A nanobody against a thioredoxin domain-containing protein

The target was a thioredoxin domain-containing protein, or one domain of it. Its binding site was a largely nonpolar helical surface, bordered by a strand and several loops.

Target sequence: MQVHLYSSSFCGACTATRAVIDQAAALVSNVDITEVNVAVHPEAAERADITATPTVVIENTAGEQVFRAEGVPTINQVLTSLALAL

Starting nanobody (VHH): QVQLVETGGGLVQPGGSLRLSCAASGFTASLYIMGWARQVPGKGLEWVSYIDSDGFTFYQSSVKGRFTISRDNAKSTVYLQMNSLKPEDTAVYYCARIVISLSSLGRLRLGKYWGQGTQVTVSS

The two are predicted to dock like this:
């Protein structure tokens, strides 16, 4: 299961989102978390069609997206998405 | 007993539209995550869209912008509006009730109840 957090510097919502993702990852095994700063890696943000931060994308092991949202997700949304990625 | 009955499938031309309905009975559908999955010929089952109890929606990238999931809680019905249909959207579409549980060992489980499915064929 892969969790991608697209973030920017000086972003309180990104900090809150990181906390939610970390909380979910503490409850669930085999979660790979990758954070991409969109200013540092604009090419990666463009390939993923990122237009706002934070954006959270969760993929199954086959690389299919099961979650994508802008803003701070809830813990339940993240856990739901991880279950769908199984 | 939980029942999910899909309707609204059929044959449609490329670029056309269909609206799928999923009539839910035997449970309070508004309390559950409800979704649509499809079985594309020659491929496995894939998630298309889901809607959670708070109204959050998700769409597979291949259908985003073309498909819209919604629910009418008074009718216990979930809809999938499918616009700009393409031949690759040809599949059997299943409505699902999704239940998530977390074991004491930290393992997620996905409980799924499926309907019978409805055929959507996009062909010229």
């Amino acid at each position: 299961m892969q969790v991608h957090l697209y973030s920017s510097s000086f972003c309180g919502a990104c900090t809150a989102t990181r906390a939610v993702i970390d909380q979910a990852a503490a409850l669930v095994s085999n979660v790979d978390i990758t954070e991409v700063n969109v200013a540092v890696h604009p090419e990666a943000a463009e390939r993923a069609d990122i237009t706002a931060t934070p954006t959270v994308v969760i993929e199954n092991t086959a690389g299919e997206q099961v979650f994508r949202a802008e803003g701070v997700p809830t813990i339940n949304q993240v856990l739901t998405s991880l279950a769908l990625a199984l | 007993q939980v029942q999910l009955v899909e309707t609204g499938g059929g044959l449609v031309q490329p670029g056309g539209s269909l609206r799928l309905s999923c009539a839910a009975s035997g449970f309070t559908a508004s309390l559950y995550i409800m979704g649509w999955a499809r079985q594309v010929p020659g491929k496995g089952l894939e998630w298309v869209s889901y809607i959670d109890s708070d109204g959050f929606t998700f769409y597979q990238s291949s259908v985003k912008g073309r498909f819209t999931i919604s629910r009418d809680n008074a009718k216990s019905t979930v809809y999938l509006q499918m616009n700009s249909l393409k031949p690759e959207d040809t599949a059997v579409y299943y409505c699902a009730r999704i239940v998530i549980s977390l074991s004491s060992l930290g393992r997620l489980r996905l409980g799924k109840y499926w309907g019978q499915g409805t055929q959507v064929t996009v062909s010229s």

Nothing here was measured: the structures were predicted, and every judgement of binding was inferred from them. Residues are numbered sequentially along each chain, without an antibody numbering scheme.

At the start, the binder's CDR2 set Tyr50, Phe56 and Phe58 along the target strand from Val66 to Ala69, while aliphatic CDR3 residues covered the target helix around Thr80, Ala83 and Leu84. Each trial edited the best design so far, called the template, and was compared with it.

1. F56E decreased predicted affinity. Binder Phe56 had rested against target Phe67, Ala69 and Gln77, whereas the glutamate variant could not be placed reliably. A carboxylate is costly to strip of water and probably made a poor substitute for a ring on this mostly nonpolar patch. The edit was dropped.

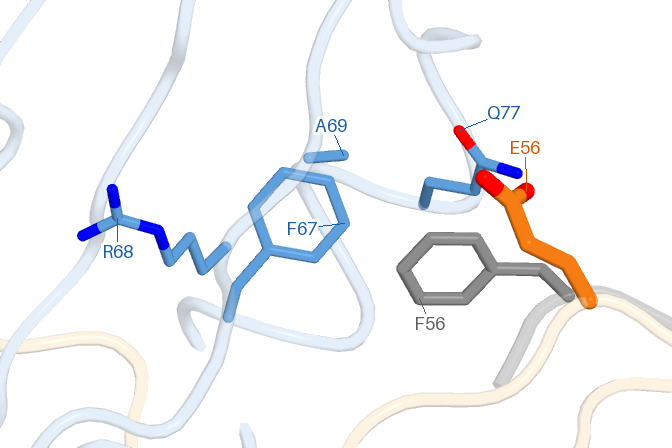
F56E laid onto the template's pose near target Phe67, Ala69 and Gln77, with the old side chain gray, the new one orange and target residues blue. In every panel, a dashed line is a polar contact in that particular model; a bond that most other predictions lack is treated as absent in the text.

2. F58Y left predicted affinity about the same and was not kept. Binder Phe58 had lain along target Gln65, Val66 and Phe67; in a shifted pose, tyrosine met Phe67, Thr80 and Leu84. The hydrogen bond from binder Tyr50 to target Val66 disappeared, while a backbone bond formed between binder Gly106 and target Ser29. Such losses and gains may have cancelled.

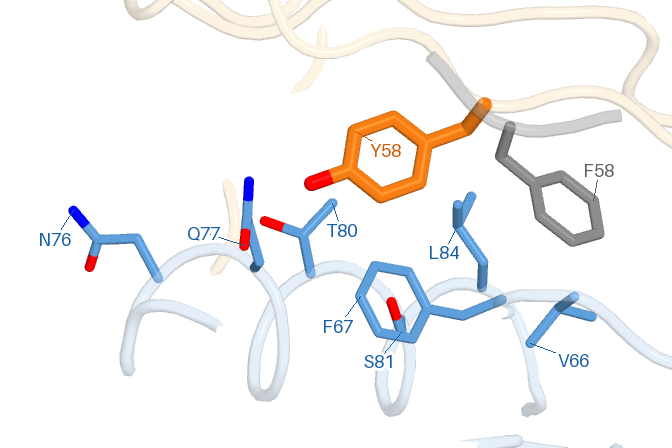
F58Y beside target Val66, Phe67, Thr80 and Leu84.

3. L110I increased predicted affinity and gave a new template. This CDR3 residue kept its contacts with target Ala83 and Leu84 and added Leu86, suggesting that branching nearer the backbone suited the end of the helix. Elsewhere, binder Trp47 and Gln60 gained hydrogen bonds to target Glu64 and Gln65, respectively, which may also have helped.

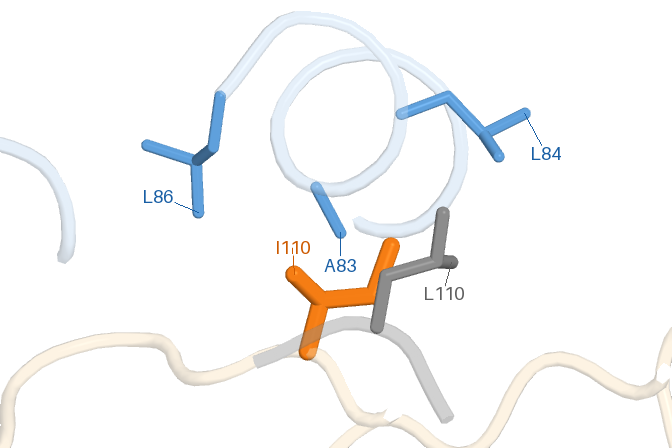
L110I beside target Ala83, Leu84 and Leu86.

4. With I110R, the nanobody was predicted to bind far more weakly. No dependable pose emerged. Binder Ile110 had nestled among target Ala83, Leu84 and Leu86, whose hydrocarbon side chains presumably offered little to a long, charged arginine. Isoleucine stayed.

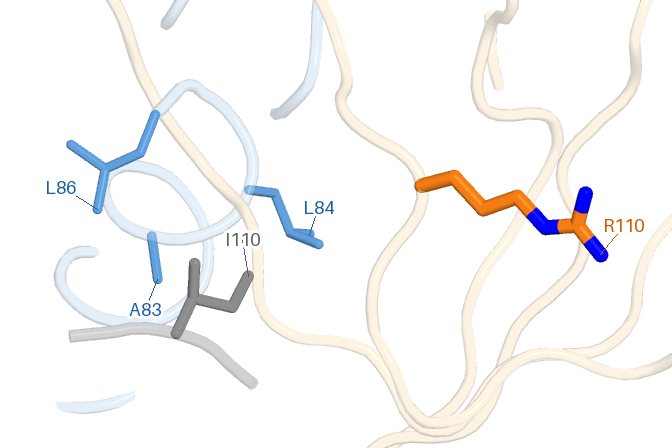
I110R laid onto the template's pose near target Ala83, Leu84 and Leu86.

5. I110Y lowered predicted affinity and was discarded. Tyrosine gave up target Leu84, reached Val28 and hydrogen-bonded to the backbone of Leu79. The pose shifted, and binder Trp47 and Tyr50 lost their hydrogen bonds to target Glu64 and Val66. Accommodating the ring seemed to disturb the other side of the interface.

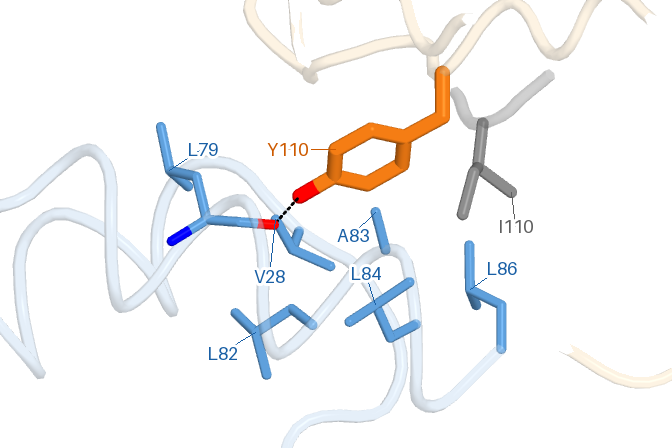
I110Y among target Val28, Leu79, Ala83, Leu84 and Leu86.

6. Predicted affinity fell with F58M, so the template stood. Methionine touched only target Phe67, where the ring had also covered Gln65 and Val66, and the hydrogen bonds from binder Trp47 and Gln60 were lost. A flat aromatic face probably supported this stretch of strand better than a flexible chain could.

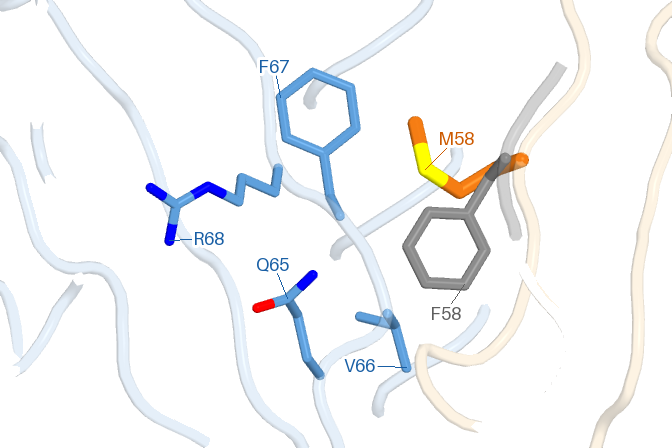
F58M beside target Gln65, Val66 and Phe67.

7. The I100V variant was predicted to bind more tightly and became the template. Valine, shorter by one carbon, touched target Thr80 and Ala83 from CDR3 just as isoleucine had. The contacts did not explain the gain.

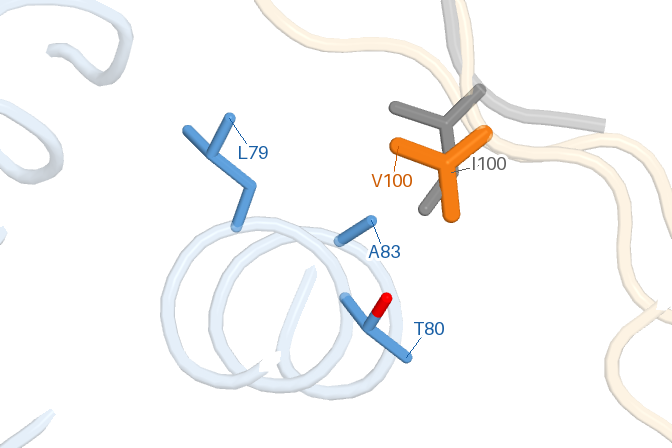
I100V beside target Leu79, Thr80 and Ala83.

8. R107D sharply decreased predicted affinity and was rejected. In CDR3, binder Arg107 had hydrogen-bonded to the backbone of target Val28, but aspartate found no stable partner. Neighbouring binder Leu108 also lost its backbone bond with target Leu27 and its contact with Leu79. A short carboxylate cannot replace a long hydrogen-bond donor, and the exchange may have loosened this part of the loop.

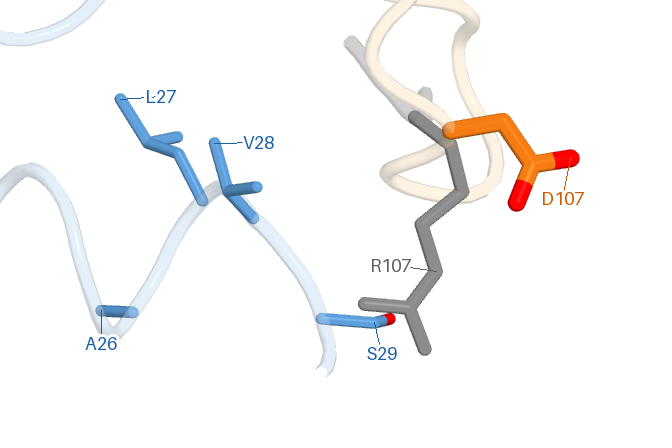
R107D near target Leu27, Val28 and Ser29.

9. A29G/I33A/I110V raised predicted affinity, and all three edits entered the template. In the binder's CDR1, position 29 had no stable contact before or after, while position 33 gave up target Thr80 and only grazed Leu84. Binder Val110 retained target Ala83 but not Leu84. Among other changes, binder Leu31, Trp47 and Ile98 gained packing against target Asn76, Glu64 and Ala83, respectively. Smaller side chains may have let the surfaces settle together, but no single edit could be credited.

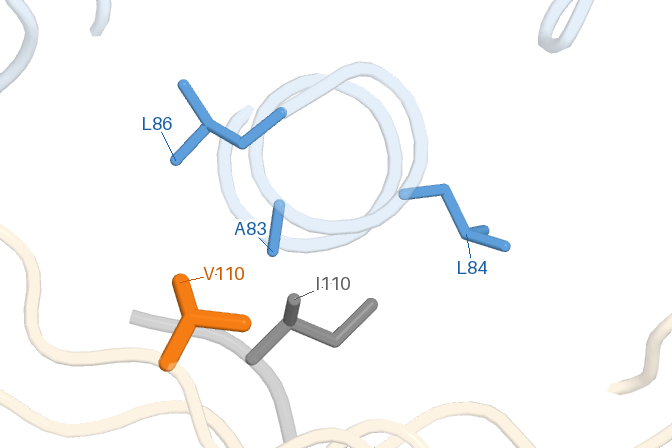
I110V beside target Ala83, Leu84 and Leu86.

10. L31K/L108I/V110Y brought a large decrease in predicted affinity and was set aside. Binder Lys31 lost the contact with target Asn76. Binder Ile108 still touched target Leu27 but lacked the backbone hydrogen bond to it, and Tyr110 spread across target Val28, Ala83 and Leu86. Trial 5 made the tyrosine a plausible contributor, although the three effects could not be separated.

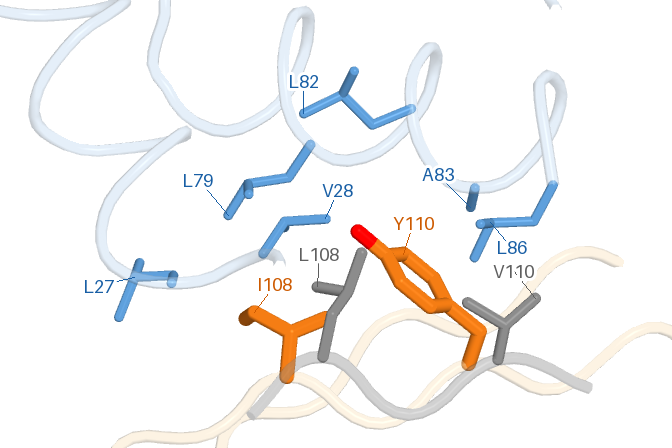
L108I and V110Y among target Leu27, Val28, Leu79, Ala83 and Leu86.

11. With F58Y/G106S/K112F, binding was predicted to be much weaker, and the template was retained. Binder Tyr58 kept the strand contacts and added a hydrogen bond to the backbone of target Gln65. Serine at binder position 106, like glycine, merely brushed target Leu27. Binder Lys112 had hydrogen-bonded to the backbone of the target's terminal Leu86, whereas phenylalanine only skimmed Ala83. Since F58Y alone had been neutral on an earlier template, suspicion fell on the CDR3 edits, especially the loss of lysine's amino group.

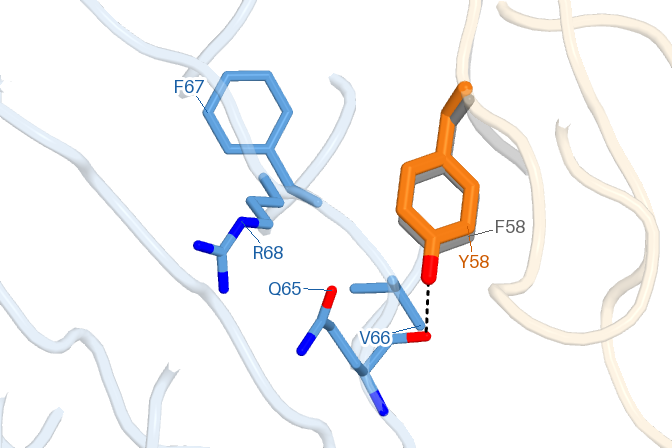
F58Y beside target Gln65, Val66 and Phe67.

12. A33M/F56A/R107L greatly reduced predicted affinity and was not carried forward. The variant had no trustworthy pose. It lacked both the ring that had covered target Phe67, Ala69 and Gln77 and the arginine that in this template bonded to target Ser29, and it added bulk near target Leu84. Any of these changes could have contributed.

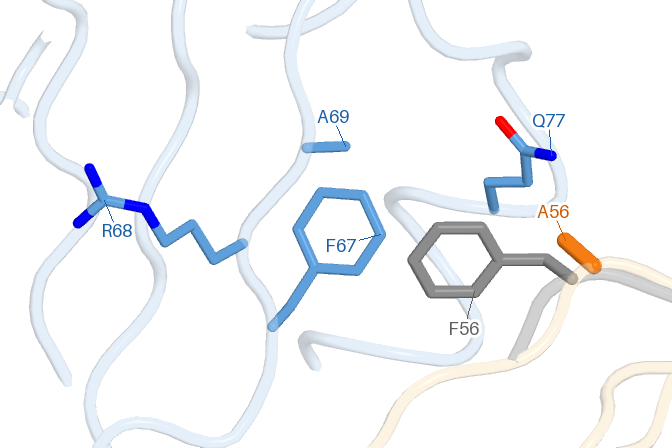
F56A near target Phe67, Ala69 and Gln77.

13. R107K made little difference to predicted affinity, so arginine remained. Lysine exchanged the hydrogen bond to target Ser29 for one to the backbone of Ala26, and it leaned against Leu27. Together with trial 8, this suggested that a long, positively charged donor mattered more than its exact partner.

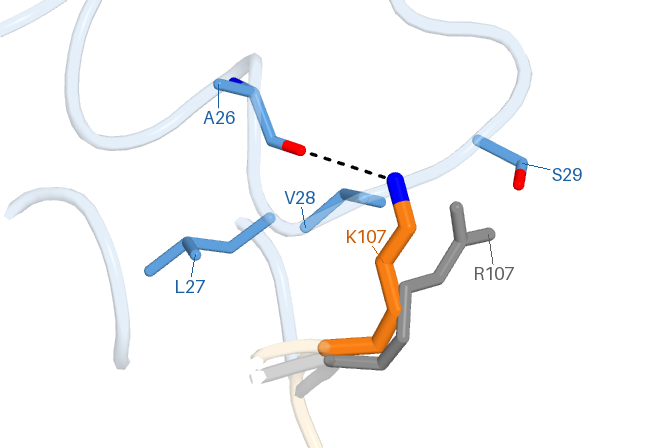
R107K near target Ala26, Leu27 and Ser29.

14. After S30D, predicted affinity was essentially unchanged, and the edit was not adopted. Neither serine nor aspartate at this CDR1 position made lasting contact with the target, so the added charge probably stayed in water.

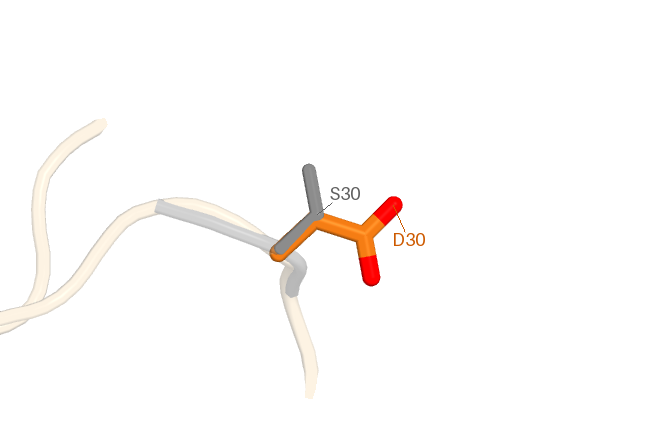
S30D, with no target residue close enough to be drawn.

15. V110F caused predicted affinity to drop steeply. Phenylalanine kept the contact with target Ala83 and added Leu86, so the contacts alone did not account for the loss. As with tyrosine, a rigid ring may have been too bulky for the end of the helix. Valine was kept.

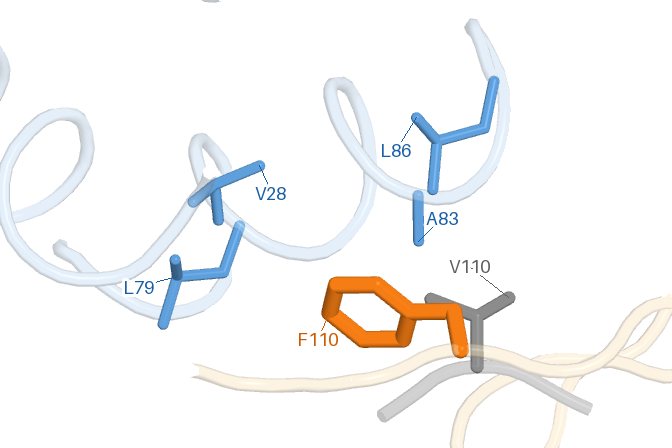
V110F among target Val28, Leu79, Ala83 and Leu86.

16. The Y50Q variant was predicted to bind far more weakly and was dropped. Binder Tyr50 had both hydrogen-bonded to the backbone of target Val66 and pressed against Leu84, bridging strand and helix. With glutamine, the pose was uncertain. An amide can donate a hydrogen bond, but it probably lacked the reach and nonpolar surface to do both jobs.

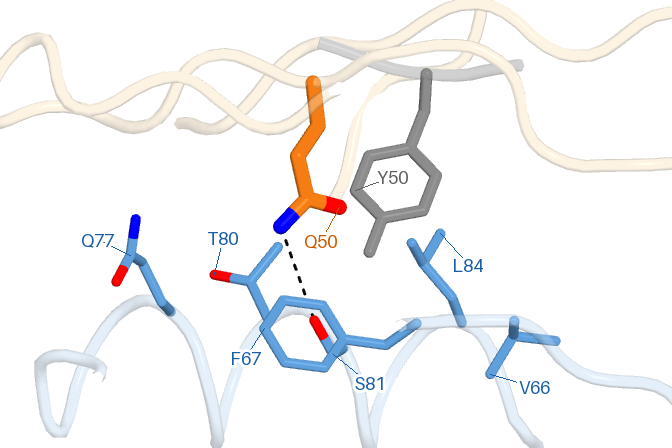
Y50Q near target Val66, Ser81 and Leu84.

17. Y50R/L102V/L108F decreased predicted affinity by a wide margin, leaving the template in place. Binder Arg50 preserved tyrosine's contacts and added target Thr80 and Ser81, while Val102 in CDR3 still touched target Leu27. Binder Phe108 kept its packing partners but lost the backbone bond with target Leu27. Burying a charge or displacing the CDR3 backbone might have outweighed the new contacts, though neither was tested alone.

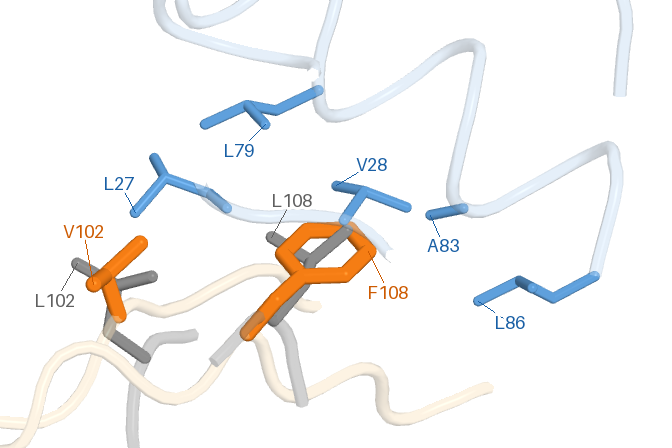
L108F and L102V among target Leu27, Val28, Leu79 and Ala83.

18. Predicted affinity held roughly steady with V99D, which was not kept. This CDR3 position had no persistent target contact with either side chain. A hydrogen bond appeared between binder Asp54 and target Asn76 without evident benefit.

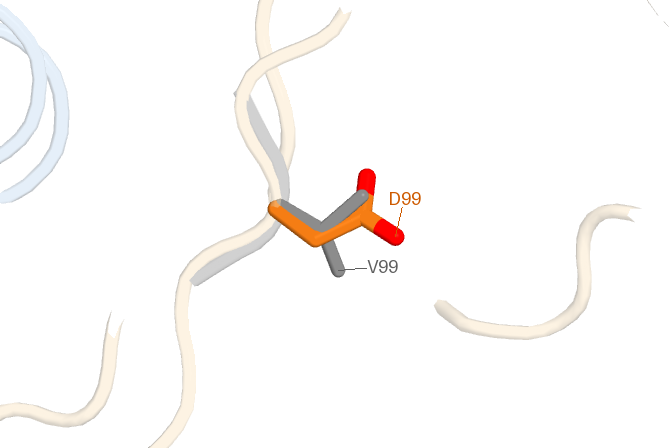
V99D, with no target residue near enough to be shown.

The best design was the template from trial 9, carrying A29G/I33A/I100V/L110V relative to the start. It was predicted to bind far more tightly than the starting nanobody, and its interface was modelled with confidence.

Final sequence: QVQLVETGGGLVQPGGSLRLSCAASGFTGSLYAMGWARQVPGKGLEWVSYIDSDGFTFYQSSVKGRFTISRDNAKSTVYLQMNSLKPEDTAVYYCARIVVSLSSLGRLRVGKYWGQGTQVTVSS

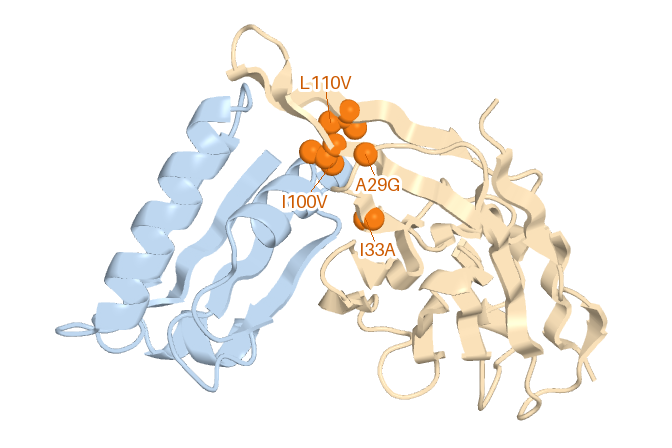
The whole final complex, with the target pale blue, the binder pale orange and the side chains that differ from the start as orange spheres.

Along the target strand, the predictions favored aromatic binder residues: Tyr50 bridging target Val66 and Leu84, Phe56 over target Phe67 and Ala69, and phenylalanine or tyrosine at position 58. Against the target helix they favored compact aliphatic side chains, with valine at binder position 100 and isoleucine or valine at 110, alongside the unedited Trp47 and Ile98. At the rim they favored arginine or lysine at binder position 107. The backbone bond from binder Leu108 to target Leu27, and the bond from binder Lys112 to target Leu86, also appeared worth preserving, although those residues were only edited in combination.

The predictions argued against acidic residues at binder positions 56 and 107, glutamine at 50, methionine at 58, and arginine or an aromatic ring at 110. Aspartate was tolerated at positions 30 and 99, which made no stable contact with the target. Within the interface, a suitable shape and intact hydrogen bonds to the target backbone seemed to count for more than additional contacts.